Designing a minibinder against a DUF5348 domain-containing protein

Our target is a DUF5348 domain-containing protein from Fusobacteriaceae: MLDKKYIGFLKELKSLKSSASNLLKSDSGEEFENIKCHEIIGYLKVEIENALHEMELLSKTTLEGKLVLNSQGRFNLDTAQELYFTCGSPIELLIDGEWYRGRVESDGDDYYFYNYESENQTLEEGMKARIRVDRG

We start from this 93-residue minibinder: SRYMIVFRVILYKLRRFLSERDLERVRERFEERFEEAESKEDLEEIYEEIEAYLDEHARELYRNGPLYDMSYDDWKELRRERLKDLFEDYLAQ

This is the structural model for those sequences.
């Protein structure tokens, strides 16, 4: 669960993004320095957008469980067996004591974990996994 | 032209979505269009052309790109949303 100090910083980033957008809607005029700062703020807004995307995802609550196969040969979490994973579904796995972000993919024969930070691996029953959910 | 700054910010924003090689192809294809732009109407036309190009090649661009934290469908949706937001900022001037 993301600490409140990071939630507070996330709110500051949203406010700064809005300020950047308002500035970018105005005319920079013709002064060299103003034109350059206008461009710099354009780049800054892009970085803020990227940071907000990641932090907002990480701010969501997790639903943790173990992977199980259902009768149709698809993986579920044992804590939410009505929700099965499809190709492209985001998932986090606990591997060697550390959580990794990735997604479910298929090679035609098996479902596997496309690891965003390390090696992919075949999905197997019993793996500890979690999904990000909206706070309920 | 004054719209070259917009183009540089577009390329900067697309860095999240495209490989360096594909980003350079976008630069080569659209740079002259931004250099020649003289009006907001020109900018709107170029925006539609960029979106058409990105949509036409979407699967290849996604496959080649930095595939680290989203599915193809999420990649398309976010990319479109981000470009729309950018152009709305600059067309409001």
């Amino acid at each position: 669960m993301l600490d409140k100090k990071y939630i507070g910083f996330l709110k500051e980033l949203k406010s700064l993004k809005s300020s950047a957008s308002n500035l970018l809607k105005s005319d920079s005029g013709e002064e060299f320095e103003n034109i350059k700062c206008h461009e710099i703020i354009g780049y800054l807004k892009v970085e803020i957008e990227n940071a907000l995307h990641e932090m907002e995802l990480l701010s969501k609550t997790t639903l943790e469980g173990k992977l199980v196969l259902n009768s149709q040969g698809r993986f579920n979490l044992d804590t939410a067996q009505e929700l099965y994973f499809t190709c492209g579904s985001p998932i986090e796995l606990l591997i060697d004591g550390e959580w990794y972000r990735g997604r479910v993919e298929s090679d035609g024969d098996d479902y596997y974990f496309y690891n965003y930070e390390s090696e992919n691996q075949t999905l197997e029953e019993g793996m500890k996994a979690r999904i990000r959910v909206d706070r309920g | 032209s004054r719209y070259m700054i917009v183009f540089r910010v577009i390329l900067y924003k697309l860095r999240r979505f495209l490989s360096e090689r594909d980003l350079e192809r976008v630069r080569e294809r659209f740079e002259e269009r931004f250099e020649e732009a003289e009006s907001k109407e020109d900018l709107e036309e170029i925006y539609e052309e960029i979106e058409a190009y990105l949509d036409e090649h979407a699967r290849e661009l996604y496959r080649n790109g930095p595939l680290y934290d989203m599915s193809y469908d999420d990649w398309k949706e976010l990319r479109r949303e981000r470009l729309k937001d950018l152009f709305e900022d600059y067309l409001a001037q």

Every structure here is predicted, and the effect of each replacement is inferred from those predictions rather than measured.

1. Adding L78A to the binder should make binding much weaker. Leu78, in the binder's fourth helix, rests against the target's His53, and with alanine there the model cannot place the binder with confidence. A methyl group is probably too short to cover the ring. We keep the starting design as the parent sequence, meaning the best design so far.

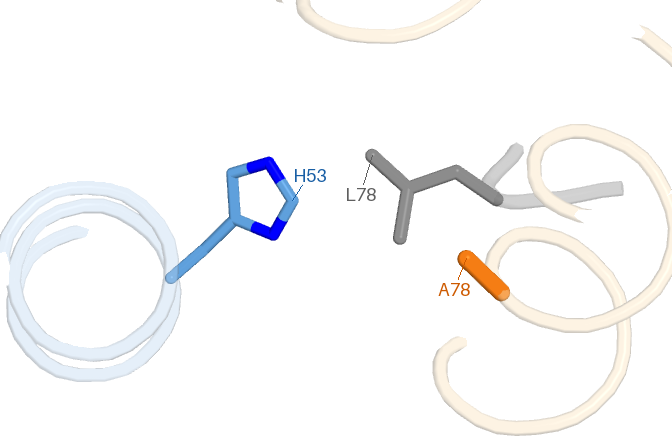
L78A beside target His53, with the old side chain in gray, the new one in orange and the target in blue. Dashes in these pictures mark polar contacts in a single prediction; the text counts only contacts that most of the models share.

2. For R16Y, the model expects binding to hold about level. Arg16, in the binder's first helix, forms a salt bridge with target Glu54. Tyrosine hydrogen-bonds to that glutamate instead and lies against target Asn50 and His53. It looks like an even trade, and we keep arginine.

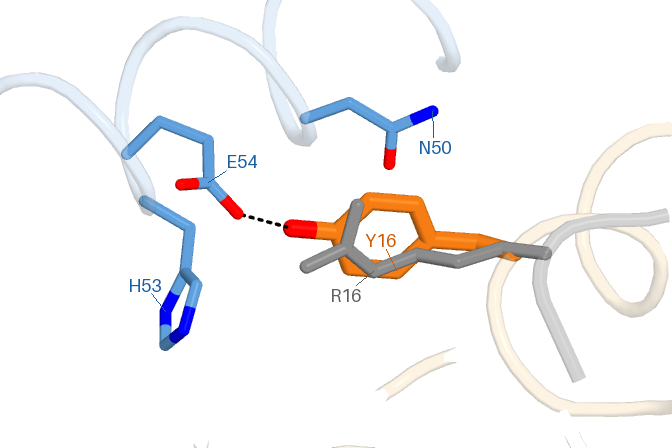
R16Y with target Asn50, His53 and Glu54.

3. Once P66R is made, the predicted interaction is strengthened. Pro66, in a binder loop, has no steady partner, whereas arginine reaches target Tyr116. Binder Asp69 leaves that ring, but binder Tyr62 gains packing against target Arg103, and binder Tyr68 against target Arg101 and Gly102. Removing the rigid proline may help the whole loop settle. This mutant becomes the parent sequence.

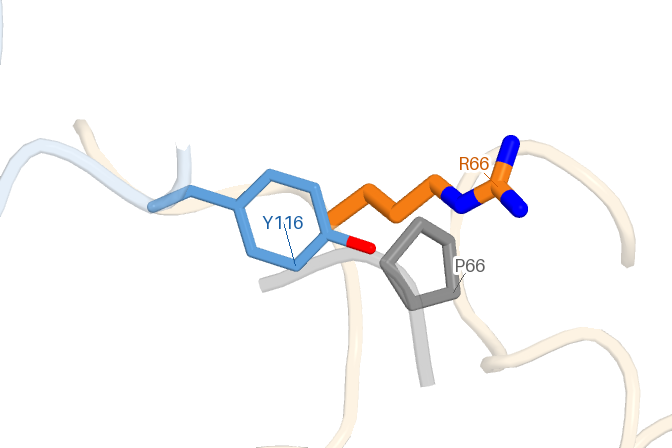
P66R with target Tyr116.

4. Incorporating R8E is predicted to reduce affinity sharply. Arg8, in the binder's first helix, pairs with target Glu39. Glutamate would set two negative charges face to face, which may explain why no reliable bound arrangement emerges. Arginine stays.

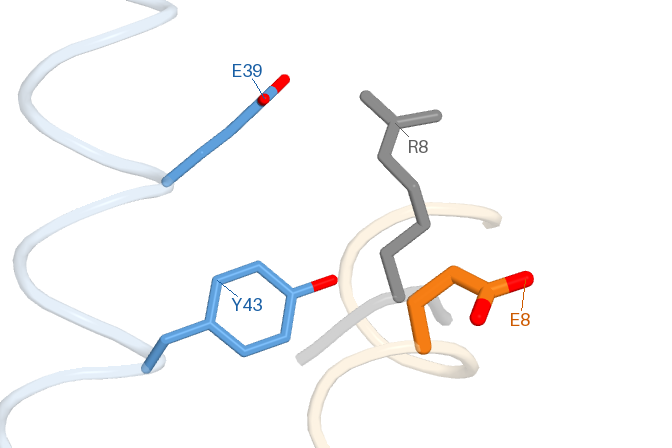
R8E with target Glu39 and Tyr43.

5. Adding R8H to the parent sequence should weaken binding. The salt bridge to target Glu39 disappears, and histidine only grazes target Tyr43. Being shorter and mostly uncharged, it seems a poor substitute for arginine, so we leave it behind.

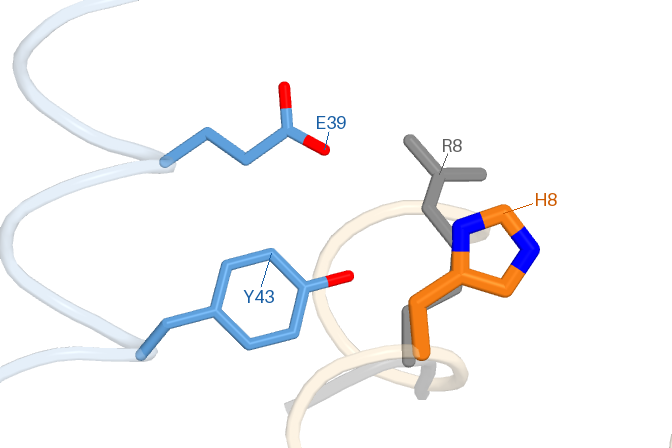
R8H with target Glu39 and Tyr43.

6. For D69Q, the model expects binding to fall steeply. In the parent sequence, loop residue Asp69 sits near the like-charged target Glu54, but also contacts target Gly102 and forms a salt bridge with Arg101. Glutamine shifts to target Tyr116, which binder Arg66 leaves, and binder Tyr62 loses its hold on target Arg103. Relieving the repulsion apparently cannot pay for these losses, and we discard the mutant.

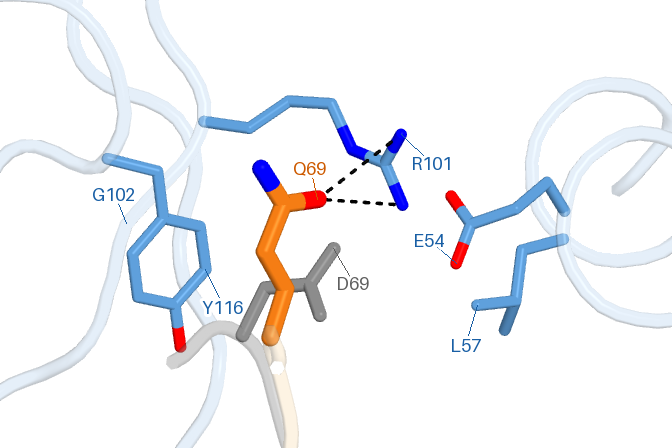
D69Q with target Glu54, Arg101, Gly102 and Tyr116.

7. Once R82H is made, the modelled interaction is about as strong as in the parent sequence. Arg82, in the binder's fourth helix, hydrogen-bonds to target Asn50 and the backbone of Glu49, while histidine hardly reaches Glu49. New contacts elsewhere may compensate, including a hydrogen bond from binder Arg16 to target Asn50. With no clear gain, we retain Arg82.

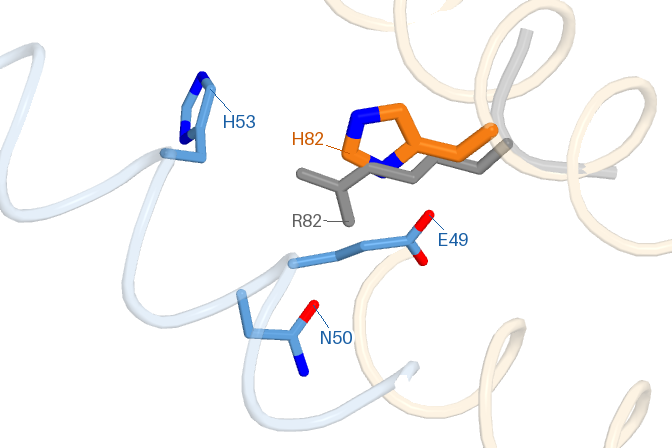
R82H with target Glu49, Asn50 and His53.

8. Incorporating L67Y is expected to reduce affinity. This binder loop position hydrogen-bonds to target Arg103 through the backbone, with either side chain. What goes missing is the packing of binder Tyr62 against that arginine, so the larger ring may disturb its neighbours. Leucine stays.

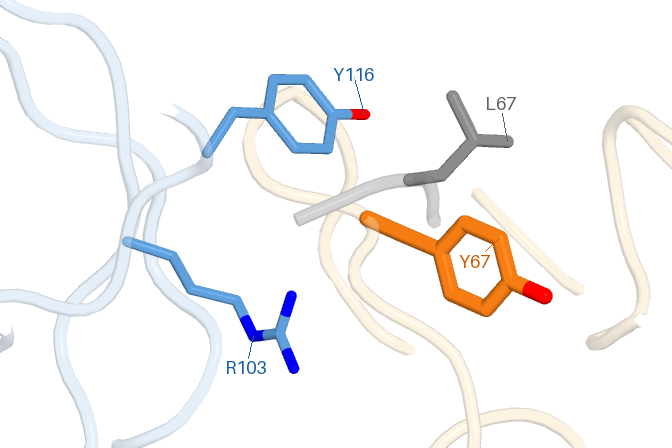
L67Y with target Arg103 and Tyr116.

9. Adding R8Y should make binding far weaker. The binder gives up its salt bridge to target Glu39, and the model finds no convincing complex. Acidic glutamate, histidine and now tyrosine all fall short here, suggesting that the site needs a long, positively charged side chain. We keep Arg8.

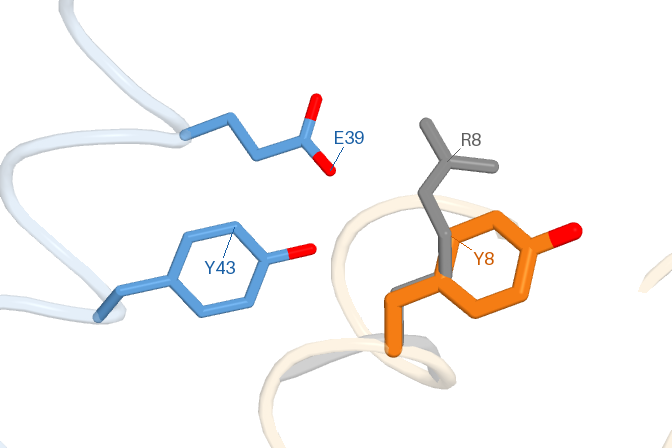
R8Y laid onto the parent sequence's pose, with target Glu39 and Tyr43.

10. For Y68Q, the model expects binding to fall. Tyr68, in the binder's loop, spreads across target Arg101, Gly102, Tyr114, Asn115 and Tyr116. Glutamine keeps the last three and the backbone hydrogen bond to target Arg103, and adds a bond to the Tyr116 backbone. The ring's broader coverage seems to be worth more, so tyrosine remains.

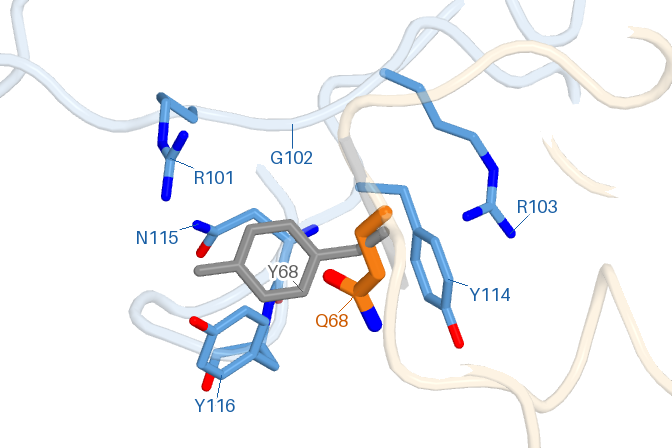
Y68Q with target Arg101 to Arg103 and Tyr114 to Tyr116.

11. Once Y68D is made, the predicted interaction is severely undermined. You might expect an acid to suit the nearby target arginines, but aspartate only brushes target Arg103 and Tyr116, and binder Tyr62 and Arg66 lose their packing too. Shorter than glutamine, it probably fills even less of the ring's space. We set it aside.

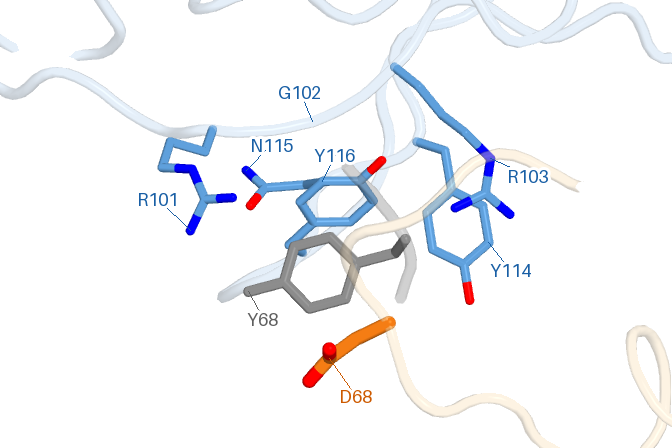
Y68D with target Arg101 to Arg103 and Tyr114 to Tyr116.

12. Incorporating V9Y is predicted to reduce affinity greatly. Val9, in the binder's first helix, sits against target Gly42 and Tyr43. Tyrosine keeps both contacts and hydrogen-bonds to the backbone of target Glu39, yet binder Tyr68 loses its backbone bond to target Arg103. Glycine lets helices approach closely, so a bulky ring here may shift the binder. Valine stays.

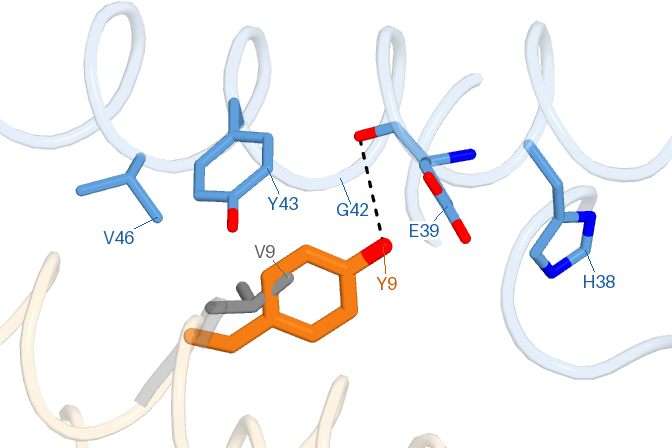
V9Y with target Glu39, Gly42 and Tyr43.

13. Adding M70F should weaken binding. Met70, in the binder's loop, lightly touches target His53, Gly88, Pro90 and Arg103, whereas phenylalanine presses against His53. That looks like a firmer contact, so the contacts do not readily explain the result. We keep methionine.

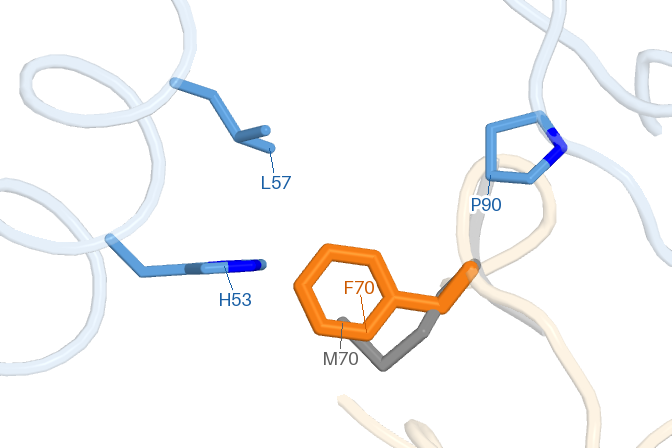
M70F with target His53, Leu57 and Pro90.

14. For D89W, the model expects a large drop in binding. Asp89, in the binder's fourth helix, tucks against target Ser21, Leu24 and Lys25 and forms a salt bridge with Lys45. With tryptophan, the binder's placement becomes uncertain. Lost charge, added bulk or both could be responsible, and aspartate stays.

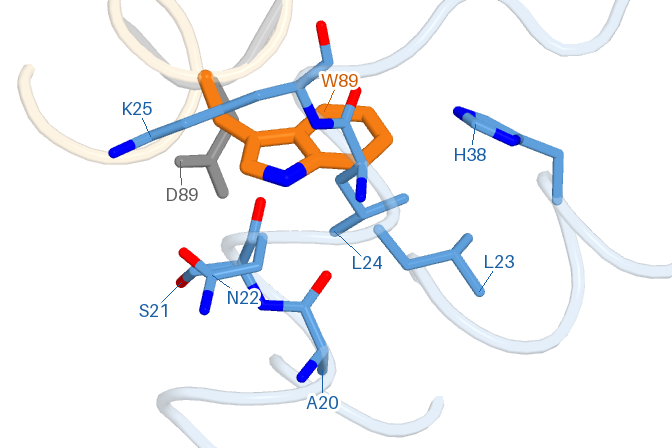
D89W laid onto the parent sequence's pose, with target Ser21, Leu24, Lys25 and His38.

15. Once Y62Q is made, the computed interaction is weakened. Tyr62, in the binder's third helix, both lies against target Arg103 and hydrogen-bonds to it, while glutamine scarcely makes contact. An aromatic ring probably offers arginine a better surface than a flexible amide does. We retain tyrosine.

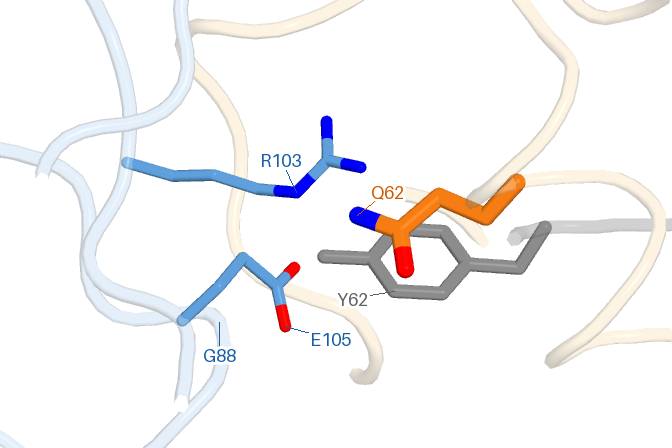
Y62Q with target Gly88, Arg103 and Glu105.

16. Incorporating D69Y is predicted to boost affinity. The binder loses its salt bridge to target Arg101, but tyrosine still packs against that residue, reaches target Leu57, and replaces the repulsion from target Glu54 with a hydrogen bond. Binder Leu78 also regains its packing against target His53. Glutamine removed the charge too, so the benefit probably depends on the ring and its hydroxyl. This mutant becomes the parent sequence.

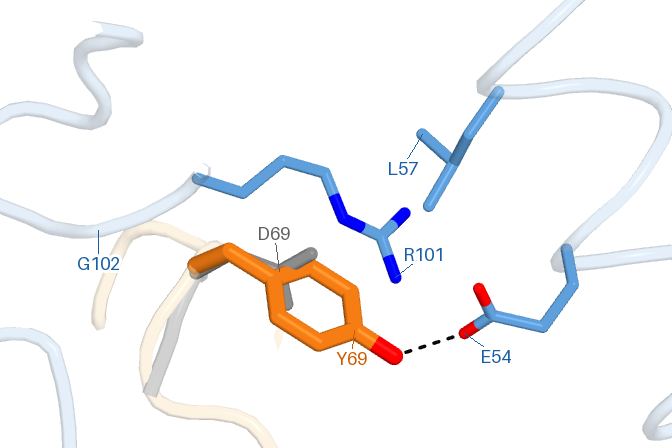
D69Y with target Glu54, Leu57, Arg101 and Gly102.

17. Adding V9F to this new parent sequence should make binding weaker. Phenylalanine keeps valine's contacts with target Gly42 and Tyr43 and adds Glu39. However, binder Arg8 and Asp85 lose their salt bridges to target Glu39 and Lys45, respectively, and binder Asp89 leaves target Ser21. As with tyrosine, the ring seems too large for this spot, and we keep valine.

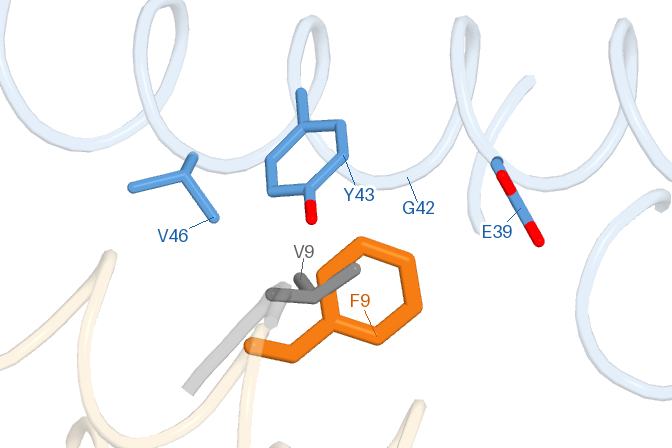
V9F with target Glu39, Gly42, Tyr43 and Val46.

The best design overall carries P66R/D69Y, has a confidently modelled interface, and is predicted to bind far better than the starting design: SRYMIVFRVILYKLRRFLSERDLERVRERFEERFEEAESKEDLEEIYEEIEAYLDEHARELYRNGRLYYMSYDDWKELRRERLKDLFEDYLAQ

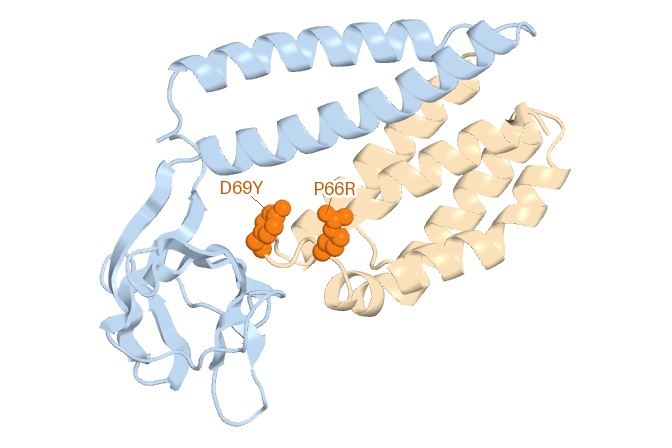
The final complex, with the target in pale blue, the binder in pale orange and the P66R/D69Y side chains as orange spheres.

So what does this target want from a binder? Along the target helix that carries Glu39 and Glu54, the predictions favor a long, positive side chain at binder position 8, facing Glu39, and a compact one at position 9, facing Gly42. Binder Tyr12 and Lys13 also line this helix, though neither is varied here. From the binder's fourth helix, the predictions favor hydrophobic Leu78 against target His53 and small, acidic Asp89 beside target Lys45. Binder positions 16 and 82 look more forgiving, accepting tyrosine and histidine, respectively, with little change.

Both predicted gains come from the binder's loop: arginine in place of proline at 66, and tyrosine at 69 spanning target Glu54, Leu57 and Arg101. Binder Arg66 is not among the final design's steady contacts, so its contribution may be indirect. Nearby, the predictions favor tyrosine at binder position 62, against target Arg103, and at 68, across the target patch around Arg101 and Tyr116.

The predictions disfavor aromatic rings at binder positions 8, 9, 67, 70 and 89, smaller polar residues in place of Tyr62 or Tyr68, and glutamine at 69. Above all, they favor new contacts that leave the rest of the interface in place.